# Side-chain swaps in a minibinder for a Methylobacterium DUF6950 protein

The target is a DUF6950 domain-containing protein from Methylobacterium.

Target sequence: MTDLAAYLRRAAGEPFAWGSADCALFMSGWVLARRGVDPAASLRGRYRCHLGAARHIRRLGGMEAMGRRLALGAGLSVTTDPQPGDIGLVRDPAAGPLFAIRTALGWAAKGPTGIALGAFPVIVAWSV

Starting minibinder: SRRLAYLEELRRLFKAAKNVVVLILPSEPPEFPGGYRVSFDTDTPSNRALQELLDEARRELSKKDFDRLLKEFANSIFDEVDQ

The two are predicted to dock like this:
Amino acid sequence: MTDLAAYLRRAAGEPFAWGSADCALFMSGWVLARRGVDPAASLRGRYRCHLGAARHIRRLGGMEAMGRRLALGAGLSVTTDPQPGDIGLVRDPAAGPLFAIRTALGWAAKGPTGIALGAFPVIVAWSV
Amino acid sequence: SRRLAYLEELRRLFKAAKNVVVLILPSEPPEFPGGYRVSFDTDTPSNRALQELLDEARRELSKKDFDRLLKEFANSIFDEVDQ
């Protein structure tokens, strides 16, 4: 549990960067730290801008389809009762779908403006 | 101190609020090692009250004390994420 706090502090200190420190890689880096499996191994370092990320998202069928494929490849099960340390795809009214990490205080997502922490409607979640 | 009073009130309002979204970003340029910028989405009365208190603290404290306030508040949030 203290590992989650350390992870978020580290992620808050890292500048946002497509392909290395974006919302998907923020979430996937946590899974790697907890389980030793990187859900985004095939994507890490394979794009460097928003357009590149969008091409991968489209190729994989959208954010939800991509999330389900990445989670399945990492051996993660869907949960309807996410706990601190779990992951998910959530919806932000301004930014749309975001990959995020569940915390005791709500969902944490990394974007260009930093880490957003709070209540977000859940599209789907996975146990980590 | 005034900084500690602001910290306590921010924490009180944050814990009492529902549907709060806080944005935490590293300070840039960093004027205090490990510093953060903090803001609240102002789409609810609770978030607006939090942002207004933060704006007041920015006006009332020295830059050094304000930067320390933000670091302390952000760290208090991080301390609670896995409770």

All structures and binding effects here are computed rather than measured, so experiments might tell a different story.

## 1. What does glutamate in place of the binder's Leu25 do?

Result: Predicted affinity holds steady, and the starting design remains the baseline. Leu25, on the first strand, rests against the target's Thr113 and Gly114. Glutamate keeps only the Thr113 contact, suggesting that leucine's hydrophobic surface adds little.

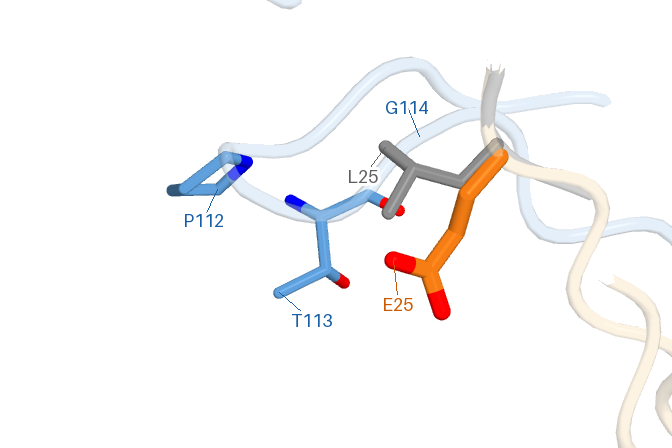
Glutamate (orange) in place of Leu25 (gray), with target residues Pro112, Thr113 and Gly114 in blue. Throughout, dashed lines are the polar contacts of just the one model drawn; a bond that most other predictions lack is treated as absent in the text.

## 2. What about tryptophan in place of Val20 and tyrosine in place of Glu80?

Result: Computed binding stays about level, so neither swap is kept. The loop tryptophan lies against the target's Leu105, Leu117 and Gly118, where valine only grazed the surface. On the third helix, tyrosine meets Leu105 as glutamate did. Other binder residues gain contacts, while Val81 loses the target's Leu4, with no apparent net benefit.

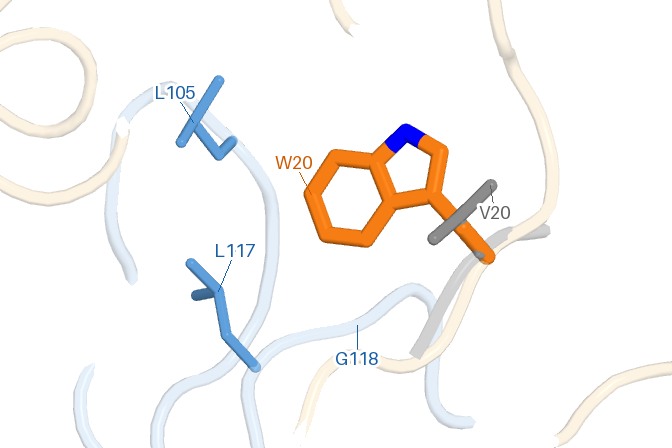
Tryptophan in place of Val20, beside the target's Leu105, Leu117 and Gly118.

## 3. How do tyrosine in place of Phe78 and isoleucine in place of Glu80 fare?

Result: Predicted affinity falls sharply, and the baseline stands. Phe78 normally nestles against the target's Leu8 and Arg9, and Glu80 against Leu105, but this mutant cannot be placed reliably. Tyrosine's hydroxyl may be costly to bury, though either swap could be responsible.

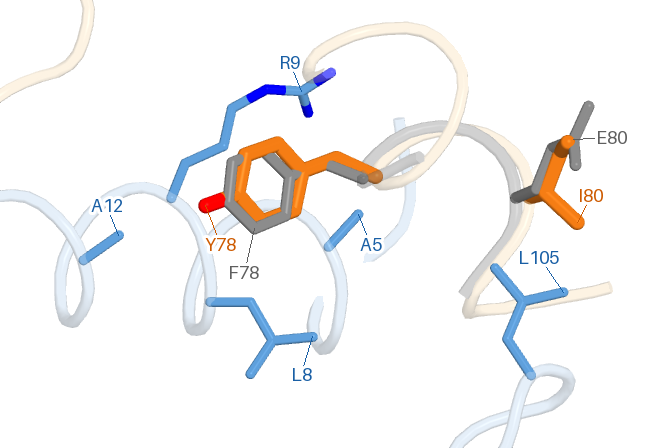
Tyrosine in place of Phe78 and isoleucine in place of Glu80, with the target's Leu8, Arg9 and Leu105.

## 4. What happens with isoleucine in place of Val22 and tyrosine in place of Leu23?

Result: The modelled interaction is essentially unchanged, and both swaps are dropped. Isoleucine preserves valine's packing and backbone hydrogen bond with the target's Leu117, while tyrosine takes over leucine's contact with Ala116. Like valine, isoleucine is beta-branched and suits a strand.

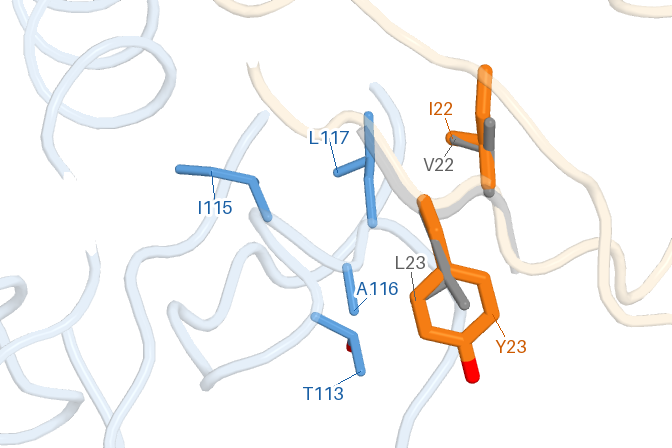
Isoleucine in place of Val22 and tyrosine in place of Leu23, alongside the target's Ala116 and Leu117.

## 5. What does methionine in place of Gln83 do?

Result: Computed binding hardly moves, so glutamine stays. Either residue at the binder's tail only brushes the target's Ala104, probably leaving methionine little to grip.

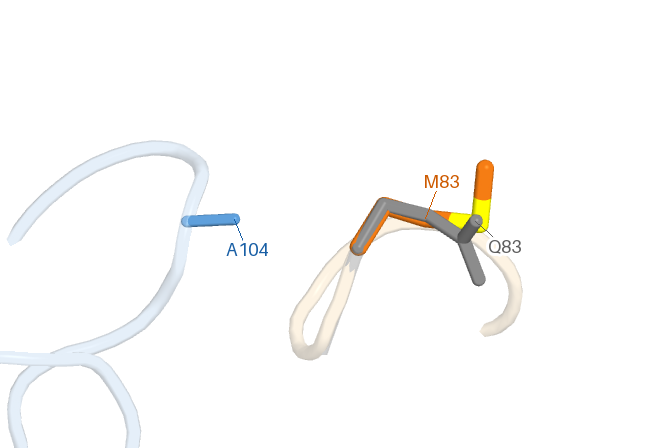
Methionine in place of Gln83, near the target's Ala104.

## 6. What about tryptophan in place of Val22 and valine in place of Asp82?

Result: The pair is predicted to impair binding severely and is discarded. In the tail, valine keeps aspartate's contact with the target's Leu4 and adds Ala5. Tryptophan, however, trades the target's Leu117 for Ala116. Binder positions 22 and 24 lose their backbone hydrogen bonds to the target, and Val21 and Leu23 lose their packing. The bulky ring plausibly pries the paired strands apart.

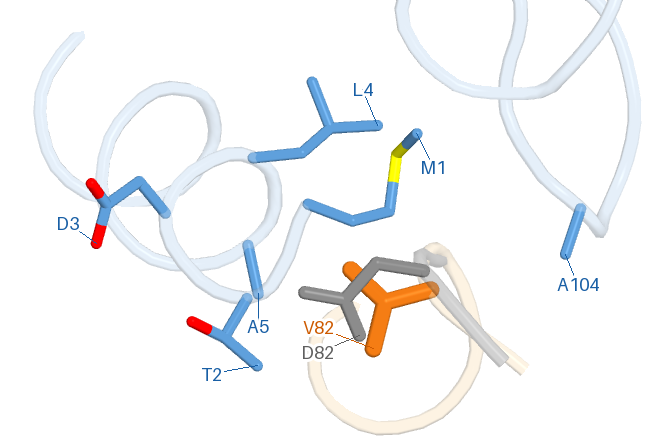
Valine in place of Asp82, with the target's Leu4, Ala5 and Ala104.

## 7. How do lysine in place of Ile77 and tyrosine in place of Asp82 fare?

Result: Computed binding goes down steeply, leaving the baseline in place. Lysine leans on the target's Leu105, which isoleucine only skimmed, and tyrosine leaves the target's Leu4 to touch and hydrogen-bond with Asp3. These contacts don't readily explain the drop, though a charge at a hydrophobic position could unsettle the third helix.

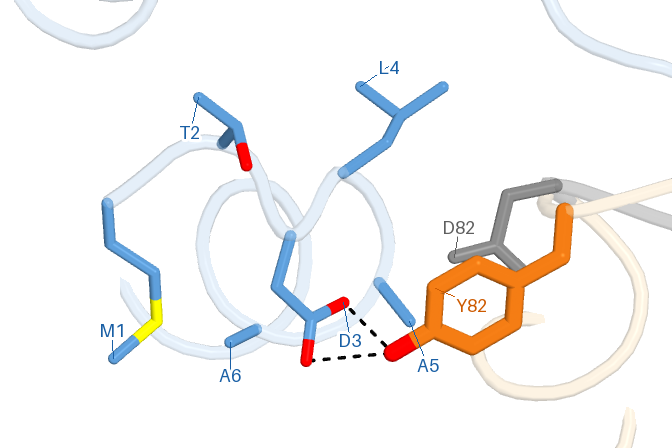
Tyrosine in place of Asp82, near the target's Asp3 and Leu4.

## 8. What follows from serine in place of Val22 and phenylalanine in place of Leu25?

Result: The modelled interaction gets weaker, and the mutant is set aside. Serine loses valine's packing and backbone bond with the target's Leu117, phenylalanine scarcely reaches Thr113 and Gly114, and binder Val21 parts from the target's Phe120. A small polar residue may hold this strand poorly, although serine's effect isn't isolated.

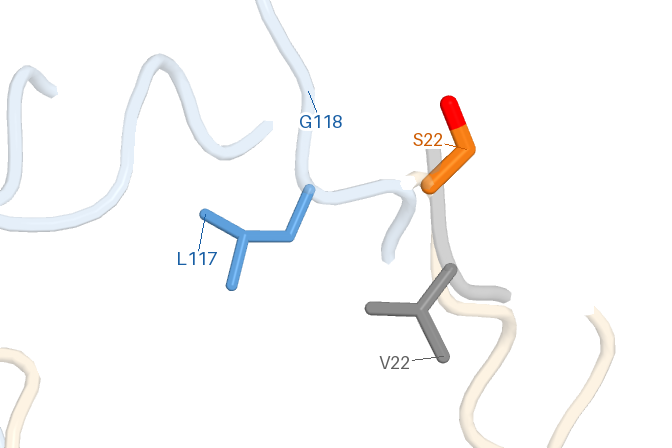
Serine in place of Val22, beside the target's Leu117 and Gly118.

## 9. What does glycine in place of Leu25 do?

Result: Predicted affinity rises, making this mutant the baseline. Glycine largely gives up leucine's contacts with the target's Thr113 and Gly114. Meanwhile Tyr36, on the binder's second strand, gains a hydrogen bond to the target's Arg9 backbone and settles against Ala12. Binder Pro26 loses Ala12, and binder Asn75 loses a backbone hydrogen bond with Arg9. Removing the side chain seems to let the surfaces reseat more favorably.

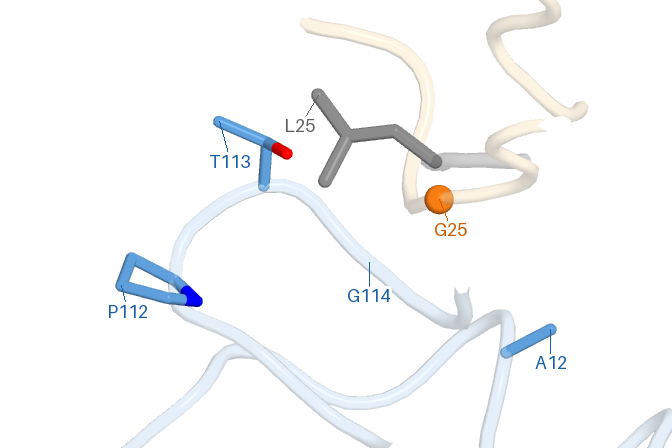
Glycine in place of Leu25, with the target's Ala12, Thr113 and Gly114.

## 10. What about glutamate in place of Phe78 and tyrosine in place of Asp79?

Result: Computed binding goes down drastically, so neither swap survives. In the baseline, Phe78 covers the target's Leu8, Arg9 and Ala12, while Asp79 forms a salt bridge with Arg9. No trustworthy arrangement emerges for the mutant, perhaps because it removes a hydrophobic anchor and a charge pair together.

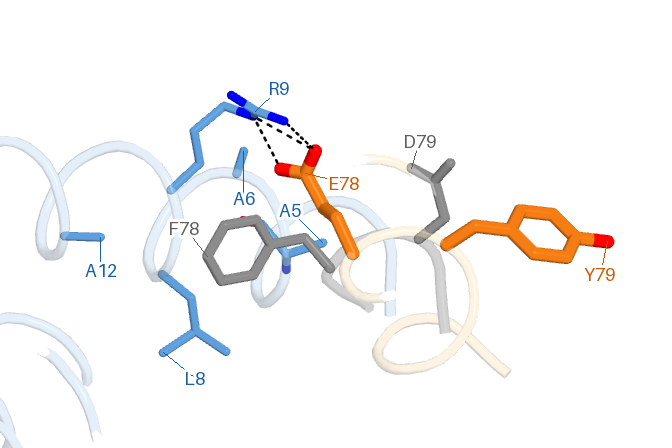
Glutamate in place of Phe78 and tyrosine in place of Asp79, near the target's Leu8, Arg9 and Ala12.

## 11. What happens with histidine in place of Phe78 and proline in place of Asp82?

Result: The modelled interaction gets much weaker, and the baseline holds. Proline removes a negative charge near the target's Asp3, which might seem helpful, but it also constrains the tail. Histidine offers the target's Leu8 and Ala12 a smaller, more polar ring. With the bound structure uncertain, either explanation is tentative.

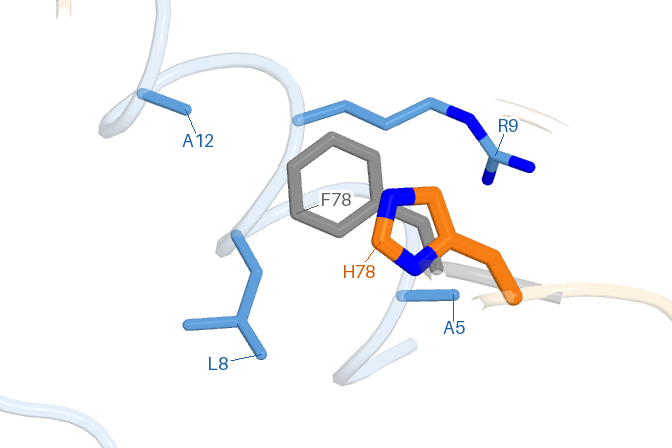
Histidine in place of Phe78, overlaid on the baseline's pose beside the target's Leu8, Arg9 and Ala12.

## 12. How do histidine in place of Leu23 and lysine in place of Glu80 fare?

Result: Together they are predicted to improve binding, and both join the baseline. Where leucine touched the target's Ala116, histidine hydrogen-bonds to Thr113, a suitable partner for its polar ring. Lysine retains glutamate's contact with the target's Leu105. The new bond could explain the gain, but so could the charge reversal.

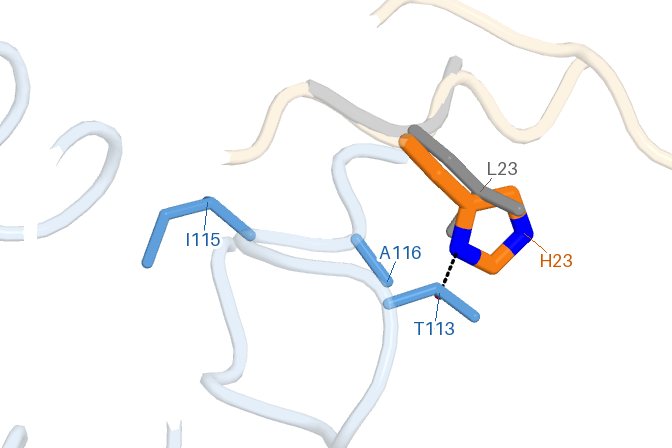
Histidine in place of Leu23, with the target's Thr113, Ile115 and Ala116.

## 13. What follows from glycine in place of Asn47 and glutamine in place of Leu70?

Result: Computed binding goes up, and both swaps are carried forward. These positions, on the second and third helices, make no consistent contact with the target before or after. Contacts therefore don't explain the gain, which might arise through the binder's own fold.

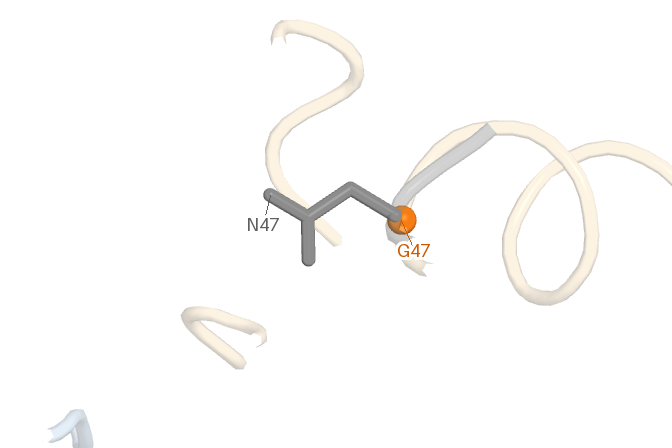
Glycine in place of Asn47, with no target residue close enough to show.

## 14. What about tryptophan in place of Val20 and alanine in place of Pro26?

Result: Predicted affinity is much the same, and the baseline stays. Tryptophan presses on the target's Leu117 and Gly118, which valine only skims. Alanine keeps proline's contact with the target's Gly13 and adds a backbone hydrogen bond to Ala12, possibly using the amide hydrogen proline lacks. Lost rigidity may offset these additions.

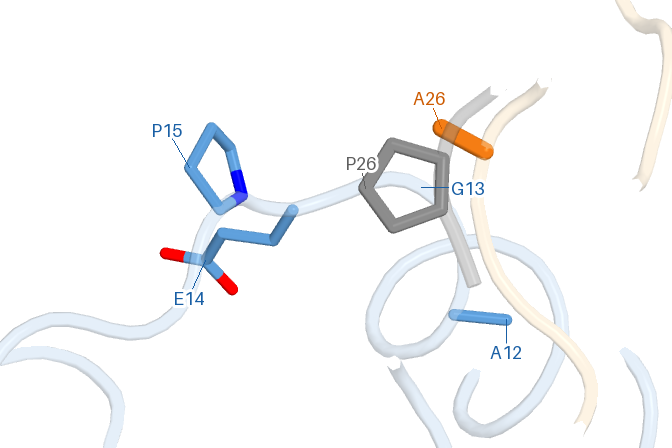
Alanine in place of Pro26, beside the target's Ala12 and Gly13.

## 15. What happens with phenylalanine in place of His23 and valine in place of Ile24?

Result: The modelled interaction is about as strong as before, and neither swap is adopted. Phenylalanine keeps the contact with the target's Ala116 and replaces histidine's hydrogen bond to Thr113 with packing, which may compensate. Valine maintains the backbone bond to the target's Ile115.

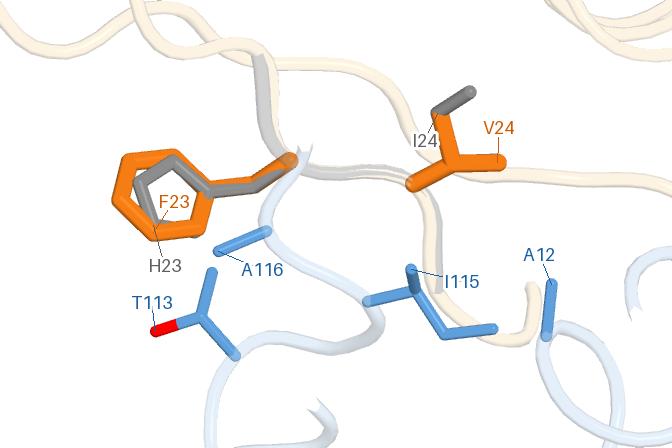
Phenylalanine in place of His23 and valine in place of Ile24, with the target's Thr113, Ile115 and Ala116.

## 16. How do leucine in place of His23 and tyrosine in place of Phe78 fare?

Result: Predicted affinity falls a long way, and the baseline is retained. Leucine touches the target's Thr113, Gly114 and Ala116 but loses histidine's hydrogen bond. Tyrosine keeps phenylalanine's partners, and binder Asn75 regains its backbone bond with the target's Arg9, so contacts alone hardly explain the loss. Since earlier baselines tolerated Leu23, tyrosine's hydroxyl is the likelier culprit.

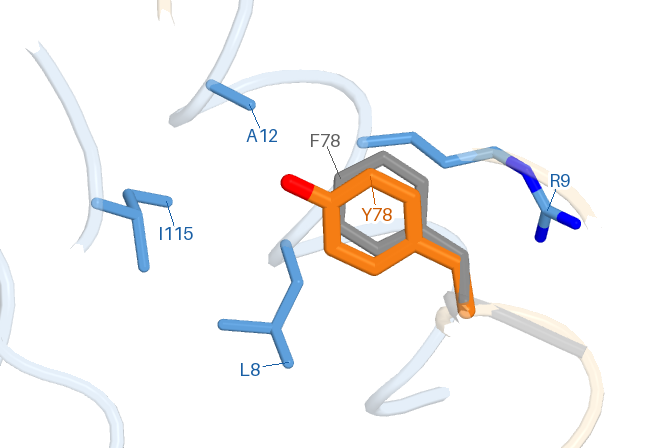
Tyrosine in place of Phe78, among the target's Leu8, Arg9, Ala12 and Ile115.

## The best design and what this target wants

Mutant 13 is the best overall, with predicted binding far stronger than the start's. It carries His23, Gly25, Gly47, Gln70 and Lys80.

Final sequence: SRRLAYLEELRRLFKAAKNVVVHIGPSEPPEFPGGYRVSFDTDTPSGRALQELLDEARRELSKKDFDRLQKEFANSIFDKVDQ

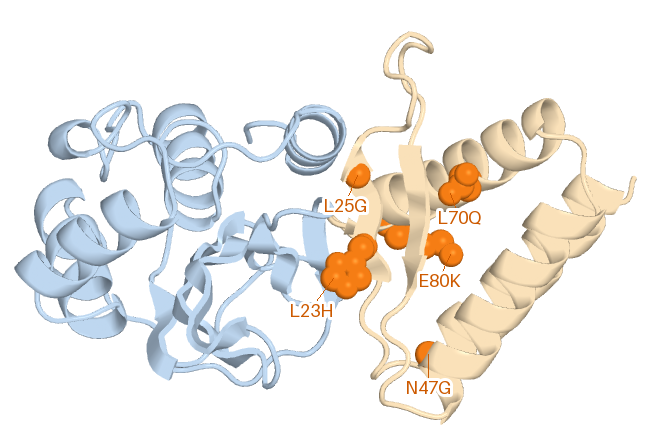
The final complex, with the target pale blue, the binder pale orange and side chains that differ from the start as orange spheres.

The predictions favor a binder strand whose positions 22 and 24 pair, backbone to backbone, with the target's Leu117 and Ile115. Valine or isoleucine suits both, while mutants with tryptophan or serine at 22 lose ground. Position 23 accepts histidine or phenylalanine near the target's Thr113. Glycine is preferred at 25, apparently letting binder Tyr36 reach the target's Arg9 and Ala12.

On the third helix, they favor keeping Phe78 against the target's Leu8, Arg9 and Ala12, Asp79 paired with Arg9, and hydrophobic Val81 among the target's Leu4, Ala5, Leu8 and Thr103. Every mutant that replaces Phe78 fares far worse, though each carries a second swap. The clearest predicted hazards are added polarity at 78 and anything that breaks the strand pairing, and extra contacts alone are no promise of stronger computed binding.